# Nanobody design against a Coxiella burnetii cupin

The binder covered a patch of strands, loops and helix on a cupin superfamily protein from Coxiella burnetii. This surface was rich in acidic side chains, with lysines and a few hydrophobic groups among them. All structures and binding outcomes described here were computed predictions, and none was measured.

Target sequence: MINIKTRRIIMRSKKHNIIEKYGLESLPEEGGHFKLIEKSDHKISVPKERYESGERYAFSLIYYCLGKNEFSAWHRLKSDEEWQWQEGGPLNLYMIVSDGTFNKVKLSPTSDPKSVSSFVVPKDTWFSAFIDTQTEEDCSLVTCKVTPAFEWEDFEIGNREELIKQFPQHAKIIKEFSRTIGKENDDDENEEKGEVYSRSFTL

Starting nanobody (VHH): EVQLVESGGGQVETGGSLRLSCQASGSTSKINMIAWFRQRPGKEREFVATIDVKSGTTTYGSSVKGRFTISRDNAKSTVYLQMNSLKPEDTAVYYCYAEQRRGVSWGQGTQVTVSS

The predicted pose of the binder on its target:
Amino acid sequence: MINIKTRRIIMRSKKHNIIEKYGLESLPEEGGHFKLIEKSDHKISVPKERYESGERYAFSLIYYCLGKNEFSAWHRLKSDEEWQWQEGGPLNLYMIVSDGTFNKVKLSPTSDPKSVSSFVVPKDTWFSAFIDTQTEEDCSLVTCKVTPAFEWEDFEIGNREELIKQFPQHAKIIKEFSRTIGKENDDDENEEKGEVYSRSFTL
Amino acid sequence: EVQLVESGGGQVETGGSLRLSCQASGSTSKINMIAWFRQRPGKEREFVATIDVKSGTTTYGSSVKGRFTISRDNAKSTVYLQMNSLKPEDTAVYYCYAEQRRGVSWGQGTQVTVSS
Repeated sequence: MINIKTRRIIMRSKKHNIIEKYGLESLPEEGGHFKLIEKSDHKISVPKERYESGERYAFSLIYYCLGKNEFSAWHRLKSDEEWQWQEGGPLNLYMIVSDGTFNKVKLSPTSDPKSVSSFVVPKDTWFSAFIDTQTEEDCSLVTCKVTPAFEWEDFEIGNREELIKQFPQHAKIIKEFSRTIGKENDDDENEEKGEVYSRSFTL
Repeated sequence: EVQLVESGGGQVETGGSLRLSCQASGSTSKINMIAWFRQRPGKEREFVATIDVKSGTTTYGSSVKGRFTISRDNAKSTVYLQMNSLKPEDTAVYYCYAEQRRGVSWGQGTQVTVSS
């Protein structure tokens, strides 16, 4: 009776249109939506000390989409990952290098001198992503190319408590873009009051 | 184009064993890798095990390594997950996942419940 207006607004969201247009699906662990565009069928040799099997496919490529209330949770890969902006609003990449250095990059159309259209997140870098909510765009679409190709065994989702222990100077931002995995549900409504930096990272 | 059907879920006591099956049908000749994921209550889906279709190479998530074994029967287009030494924290919906060169497919899931 009353939900027609809400339904129409939801049905016309840009995020839902992009998900439908590209056939995107929920991405496990990290969050957001993705579609596998291509995984190379060419195998290459890789160092066994880094990749146990000694081989990987040459690359994998996905579409990846984030909406306003979503984030790519802190994670790292054994391979480099190139993020390339496609459409929608600007997307922010936050990175913590192993020495604790924090870096950030904004992906957007090339007209913004403070942003780039693509960026390679180096292997072994903790990173997360979220969209800028200052525009009317409710989502951002990128491609992500992993070289050598993505395998789930190369993926490590960040554990909130362990990351904060390792990088206590970044505790706030780690809490904001982390998920709890493999632990009891000590879920953290406590993201709490200083929360101008919680889920709604607006600005 | 690929359909995946899981079976073999159920209820078991701590320390017990179950074997899950994932039968693939449809355009299965292009599948590169089959995996098991699980979703514990209130959590996102998480990686459990993979098997590369060509090489037979297997990998495991750290929480299940040594207890779970993924294997396949090529004649039946079926992948198995043998789960031994089950713990209450293994309670989850288990999903089969298949990756082709272009695209992925998920099964509907099968419930595993491990009672203390």

Residues are numbered sequentially along each chain, not by an antibody scheme. At the start, the binder's CDR3 loop lay along the target strand from Leu36 to Lys39, while its framework residues Phe37 and Phe47 rested against target Trp152.

## CDR2 and the CDR3 strand pairing

In round 1, Asp52→Asn with Arg101→Tyr was predicted to strongly disfavor binding relative to the starting design, the initial baseline. Binder Arg101 had formed salt bridges with target Glu38 and Asp41 and paired its backbone with target Lys39, while binder Asp52 only grazed target Lys43 and Tyr57. The variant could not be placed reliably. Removing a positive charge from beside those acids was a plausible cause, though the changes were not tested separately.

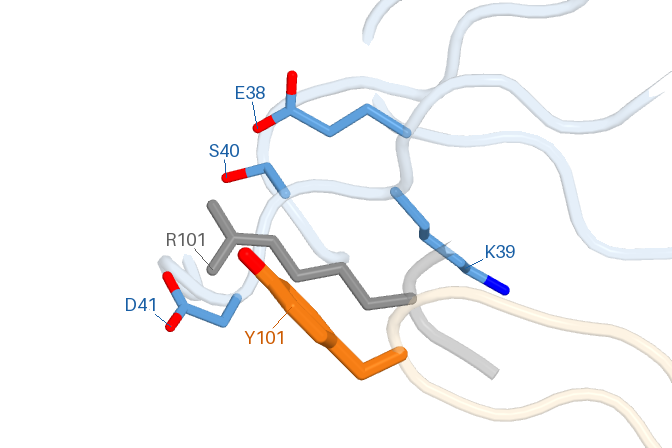
Arg101→Tyr is shown near target Glu38, Lys39, Ser40 and Asp41, with the old side chain gray, the new one orange and target residues blue. Each close-up shows one of several predicted models, with close polar atoms joined by dashes; the description keeps to bonds found in a majority of the models.

In round 2, the modelled complex bearing Ser55→Asn and Tyr97→Glu was likely far looser than the baseline. Binder Ser55 had only brushed target Lys43, as binder Tyr97 had target Trp152, and no dependable pose emerged afterward. Such light contacts explained little, although a new carboxylate may have been unwelcome near an acidic surface.

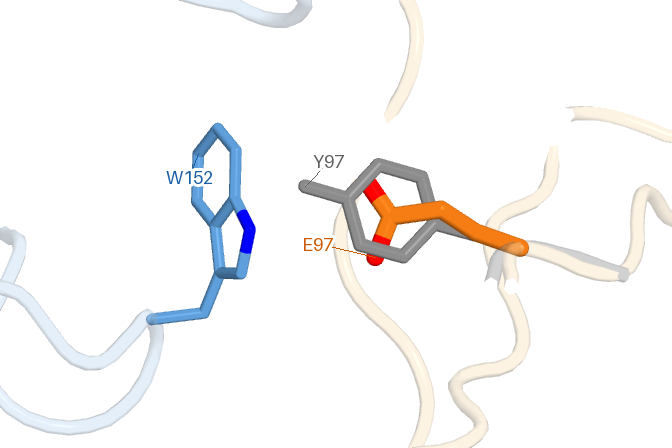
Tyr97→Glu is shown beside target Trp152, with the variant laid onto the earlier pose.

Predicted affinity following Asp52→Met and Gly103→Asp, in round 3, turned out much lower. Binder Gly103 had shared a backbone hydrogen bond with target Leu36, and binder Asp52 had sat at the edge of target Lys43 and Tyr57. The new binding mode was uncertain. Aspartate may have disturbed the strand pairing, or methionine may have suited its polar surroundings poorly.

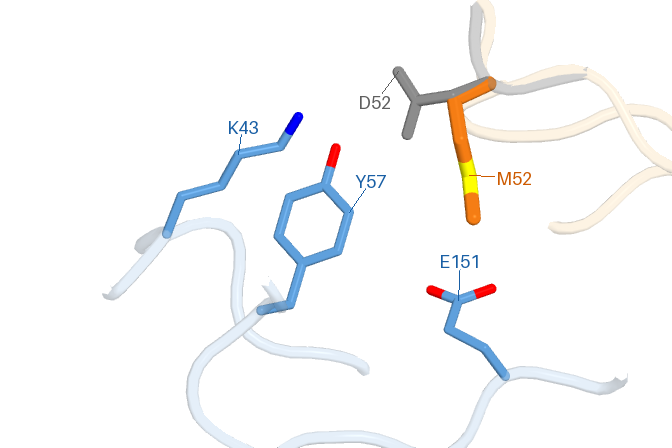
Asp52→Met is overlaid on the earlier pose, near target Lys43, Tyr57 and Glu151.

## CDR1 and the neighboring loops

Round 4 combined Met33→Tyr and Thr57→Gln, which, if tested, would be expected to come out behind the baseline. Binder Met33 in CDR1 had held no steady contact, and Thr57 in CDR2 had scarcely reached target Ser53. The variant had no trustworthy pose, and the old contacts did not explain the loss. The starting design remained the baseline.

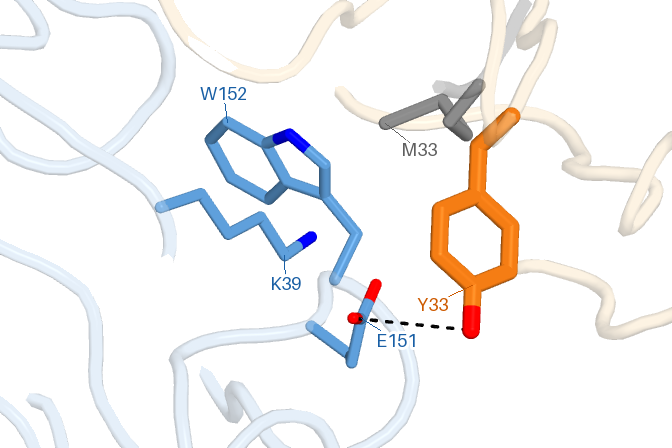
Met33→Tyr is shown with target Lys39, Glu151 and Trp152.

When it came to Asn32→Leu and Arg102→Phe in round 5, predicted binding got better. Binder Asn32 had lacked a stable partner, whereas leucine packed against target Lys39, Asp41 and Tyr57. In CDR3, Arg102 had skimmed target Leu36 and Ile37, and phenylalanine now lay against target Glu38. Both changes may have helped by covering nonpolar surface, which even charged side chains offer along their stems.

The binder shifted, losing the packing of its Glu46 on target Glu29 and of its Glu99 on target Leu36. Both changes were carried into the new baseline.

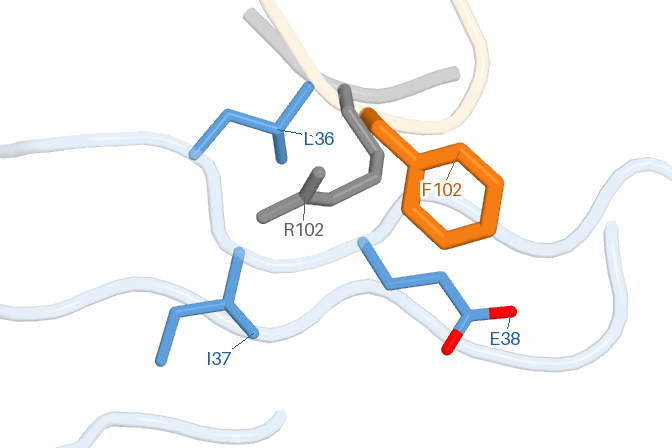
Arg102→Phe is shown along target Leu36, Ile37 and Glu38.

Under Asp52→Glu and Tyr97→Lys, in round 6, computed affinity moved sharply downward. In the baseline, binder Asp52 now made a salt bridge with target Lys43 and a hydrogen bond with target Tyr57, while binder Tyr97 still just reached target Trp152. The variant found no convincing placement. Glutamate kept the charge, so its extra length or the replacement of the ring at position 97 with lysine was a likelier cause.

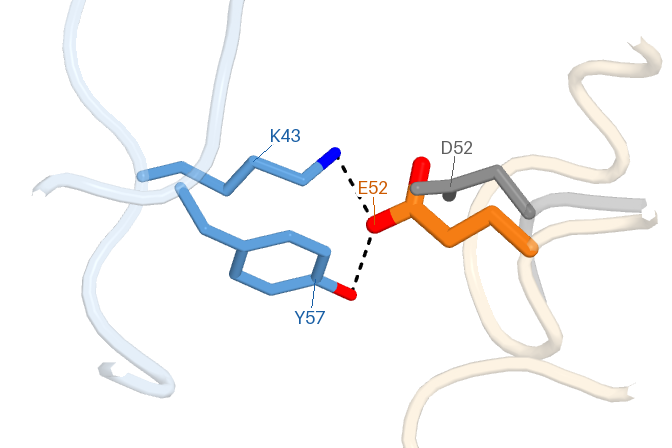
Asp52→Glu is shown with target Lys43 and Tyr57.

In round 7, Thr59→Ile together with Phe102→Lys was predicted to weigh heavily against binding. Binder Thr59 in CDR2 had both packed against target Glu153 and hydrogen-bonded to it, and binder Phe102 had covered target Glu38. New contacts could not be assigned with confidence. Isoleucine has no hydroxyl to offer an acid and lysine has no flat packing face, so either change could have contributed.

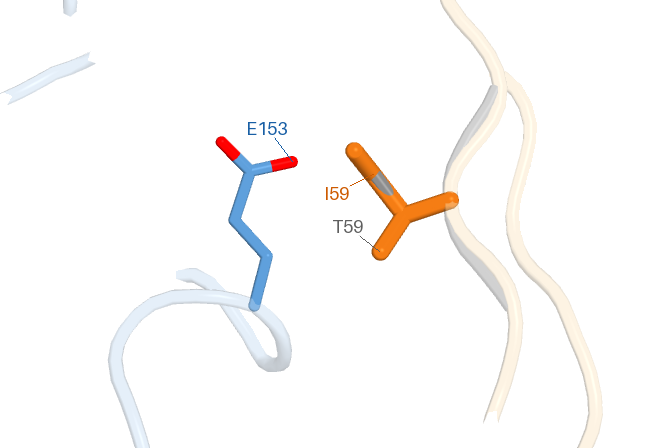
Thr59→Ile is shown next to target Glu153, with the variant superimposed on the earlier pose.

With Leu32→Asp and Gly103→Leu in round 8, the predicted complex was likely much looser than the baseline. Binder Leu32 had nestled against target Lys39, Asp41 and Tyr57, whereas binder Gly103 by then only grazed target Leu36. No reliable pose remained. Aspartate probably gave up nonpolar packing while bringing a like charge toward target Asp41, though a cost from the leucine at binder position 103 could not be excluded.

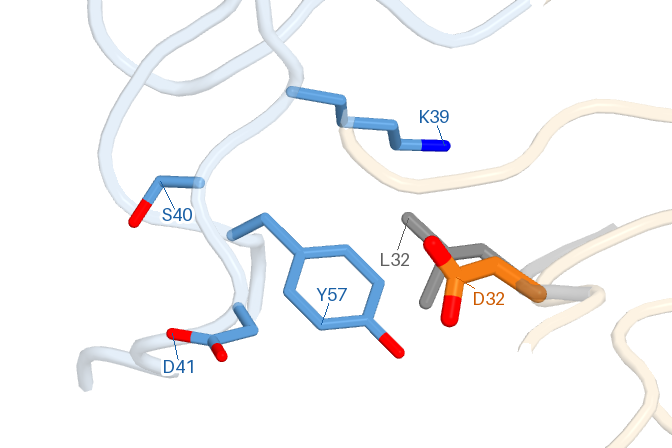
Leu32→Asp is shown among target Lys39, Ser40, Asp41 and Tyr57.

## Around target Lys39, Glu151 and Leu36

After Met33→Leu and Gly103→Ser in round 9, modelled affinity turned out about the same. The pose shifted, and binder position 33 exchanged faint contact with target Lys39 and Trp152 for faint contact with target Lys39 and Glu151. Serine, like glycine, only brushed target Leu36. Neither side chain appeared to add anything substantial, and neither was kept.

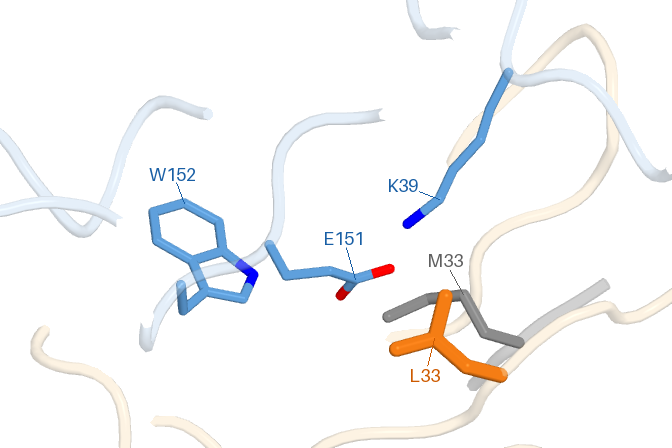
Met33→Leu is shown with target Lys39, Glu151 and Trp152.

Round 10 introduced Glu99→Ser and Gln100→Met in CDR3, a pair expected to trail the baseline in a test. The salt bridge from binder Glu99 to target Lys39 became a hydrogen bond from serine, while binder position 100 stayed at the fringe of target Leu36 and Lys39.

As the binder moved, its Met33 met target Glu151, its Ser55 hydrogen-bonded to target Lys43 and its Trp106 reached target Thr202, but its Val104 no longer packed against target Leu36. The gains apparently did not repay the lost charge pairing and packing.

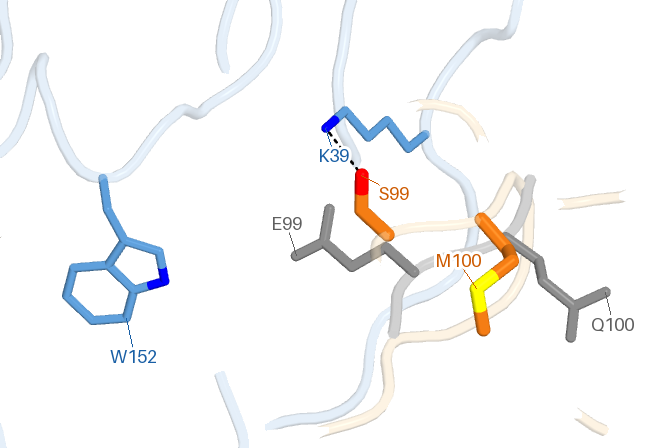
Glu99→Ser and Gln100→Met are shown with target Lys39 and Trp152.

As for Met33→Arg and Ile34→Met in round 11, predicted binding improved. Binder Met33 had hardly engaged target Lys39 and Trp152. In a shifted pose, arginine packed against target Tyr57 and Glu151 and formed salt bridges with target Glu151 and Glu153, which seemed to outweigh its closeness to the positive target Lys39. Binder position 34 had no steady contact before or after, so the contacts pointed toward arginine, although no variant isolated it. Both changes joined the baseline.

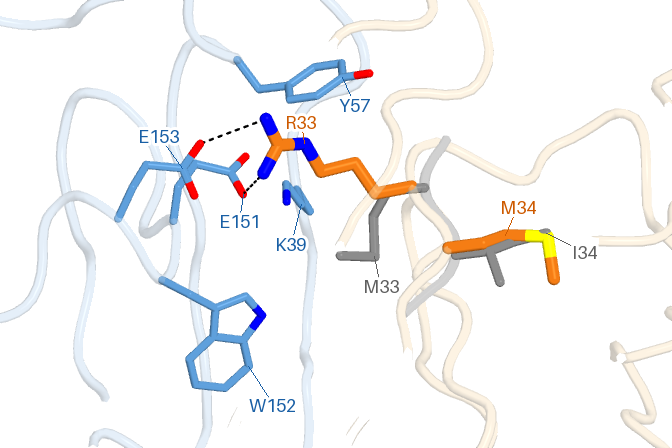
Met33→Arg and Ile34→Met are shown with target Lys39, Tyr57, Glu151, Trp152 and Glu153.

Under Lys30→Ser and Gly103→Tyr, in round 12, computed affinity moved upward. Binder position 30 in CDR1 made no lasting contact in either form, and tyrosine touched target Leu36 as lightly as glycine had. The contacts did not explain the gain, but the result showed that binder position 103 could accept a large side chain. Both changes were carried forward.

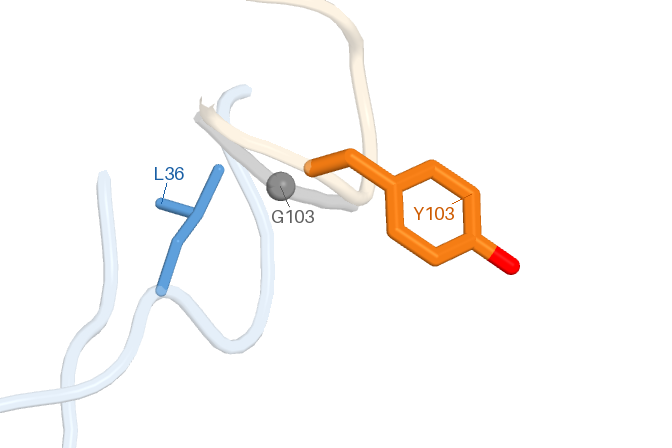
Gly103→Tyr is shown beside target Leu36.

In round 13, Arg33→Ile with Tyr103→Ser was predicted to disfavor binding. Isoleucine lay against target Tyr57 but could not replace the salt bridges from binder Arg33 to target Glu151 and Glu153. The pose moved, and binder Thr59 lost its hydrogen bond to target Glu153. Contact between binder position 103 and target Leu36 stayed marginal. A weaker hold on the acidic patch was the clearest explanation, though the serine may also have mattered.

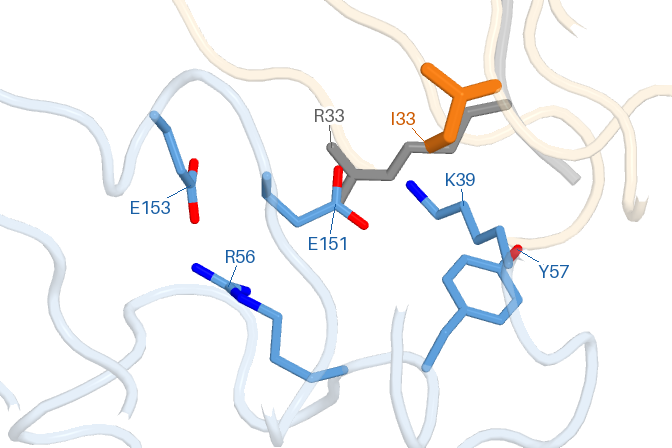
Arg33→Ile is shown with target Lys39, Arg56, Tyr57, Glu151 and Glu153.

## The strands bearing target Glu38 and Tyr57

The complex computed with Tyr97→Asn and Phe102→Tyr in round 14 was likely looser than the baseline. Binder position 97 lost its slight contact with target Trp152, and the pose shifted, although the ring at binder position 102 still rested on target Glu38. These small differences left the cause unclear. Binder Tyr97 may have supported the shape of CDR3, since every variant replacing it fared worse, but each also carried another change.

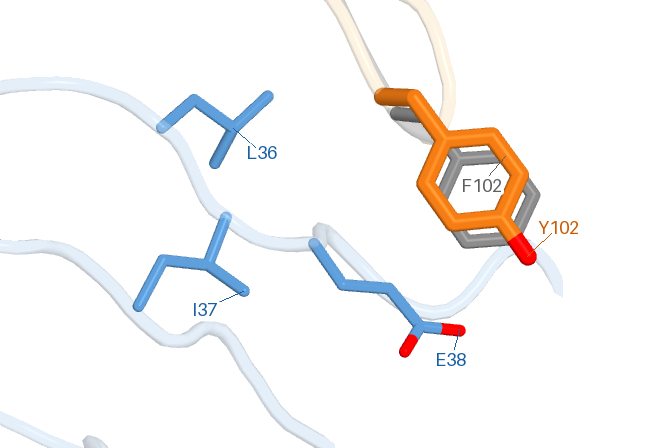
Phe102→Tyr is shown along target Leu36, Ile37 and Glu38.

Following Leu32→Thr and Asp52→Gln in round 15, predicted affinity turned out far lower. Binder Leu32 had packed against target Lys39, Asp41 and Tyr57, with its backbone hydrogen-bonded to that tyrosine. Binder Asp52 had bonded to the same tyrosine and paired with target Lys43, despite the nearby target Glu55. The variant could not be positioned with confidence. Threonine offers less nonpolar surface and glutamine no charge, so the pair may have weakened neighboring contacts together.

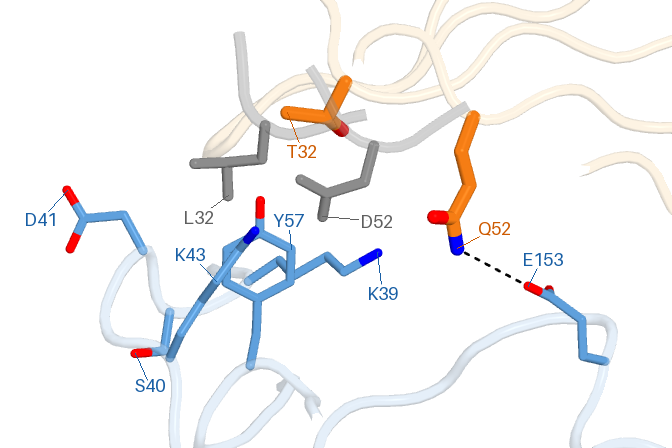
Leu32→Thr and Asp52→Gln are shown with target Lys39, Asp41, Lys43, Tyr57 and Glu153.

Round 16 brought Thr57→Pro and Phe102→Pro, which would be expected to finish far behind the baseline if tested. Binder Thr57 had only skimmed target Ser53, while binder Phe102 had lain against target Glu38. No credible pose was found. Besides removing the ring, proline restricts the backbone, and it may have distorted the adjacent pairing of binder Arg101 with target Lys39 or the shape of CDR2.

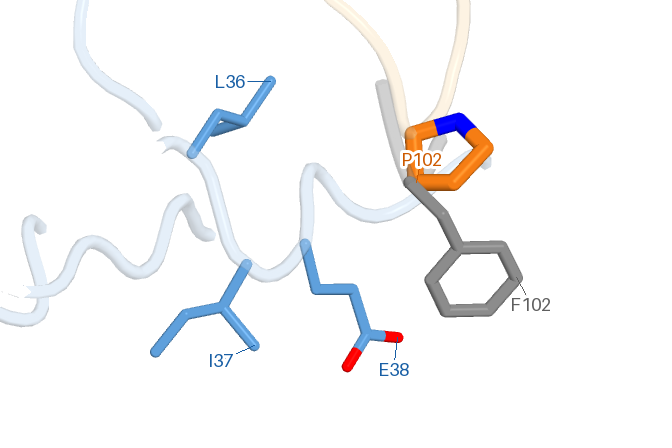
Phe102→Pro is shown with target Leu36, Ile37 and Glu38.

## The whole interface

The best design came from round 12 and was predicted to bind far better than the start. It carried Lys30→Ser, Asn32→Leu, Met33→Arg, Ile34→Met, Arg102→Phe and Gly103→Tyr.

Final nanobody: EVQLVESGGGQVETGGSLRLSCQASGSTSSILRMAWFRQRPGKEREFVATIDVKSGTTTYGSSVKGRFTISRDNAKSTVYLQMNSLKPEDTAVYYCYAEQRFYVSWGQGTQVTVSS

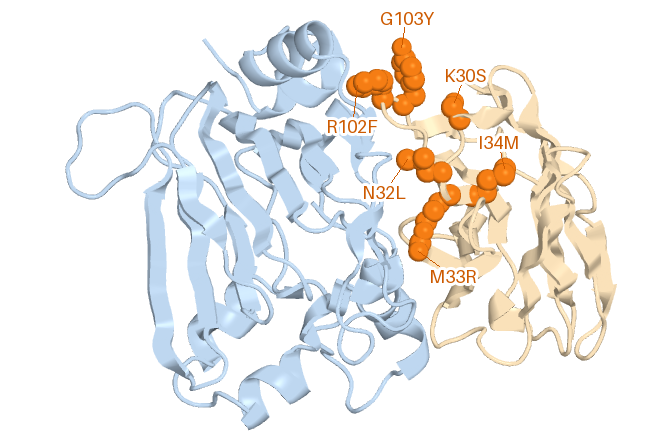
The whole final complex is shown with the target pale blue, the binder pale orange and the side chains that differ from the start as orange spheres.

The predictions favored a binder that combined nonpolar packing with locally matched charges. In CDR1, that meant leucine at position 32 against target Lys39, Asp41 and Tyr57, and a long, positive arginine at 33 for target Glu151 and Glu153. In CDR2, it meant the short acid Asp52 for target Lys43 and Tyr57, and the hydroxyl-bearing Thr59 for target Glu153.

In CDR3, the favored design paired Glu99 with target Lys39 and Arg101 with target Glu38, laid the ring of Phe102 on that same glutamate, and set Val104 against target Leu36. The binder's framework aromatics Phe37 and Phe47 covered target Trp152. Binder Ser30, Met34, Tyr97 and Tyr103 also belonged to this design, although contacts did not establish their value.

The predictions disfavored variants with a polar or acidic residue at binder position 32, the charge removed at 33, 52, 99 or 101, a longer acid at 52, a replacement for Thr59, Tyr97 or Phe102, or prolines at 57 and 102. Because the changes came in pairs, these cautions apply most firmly to the combinations tried.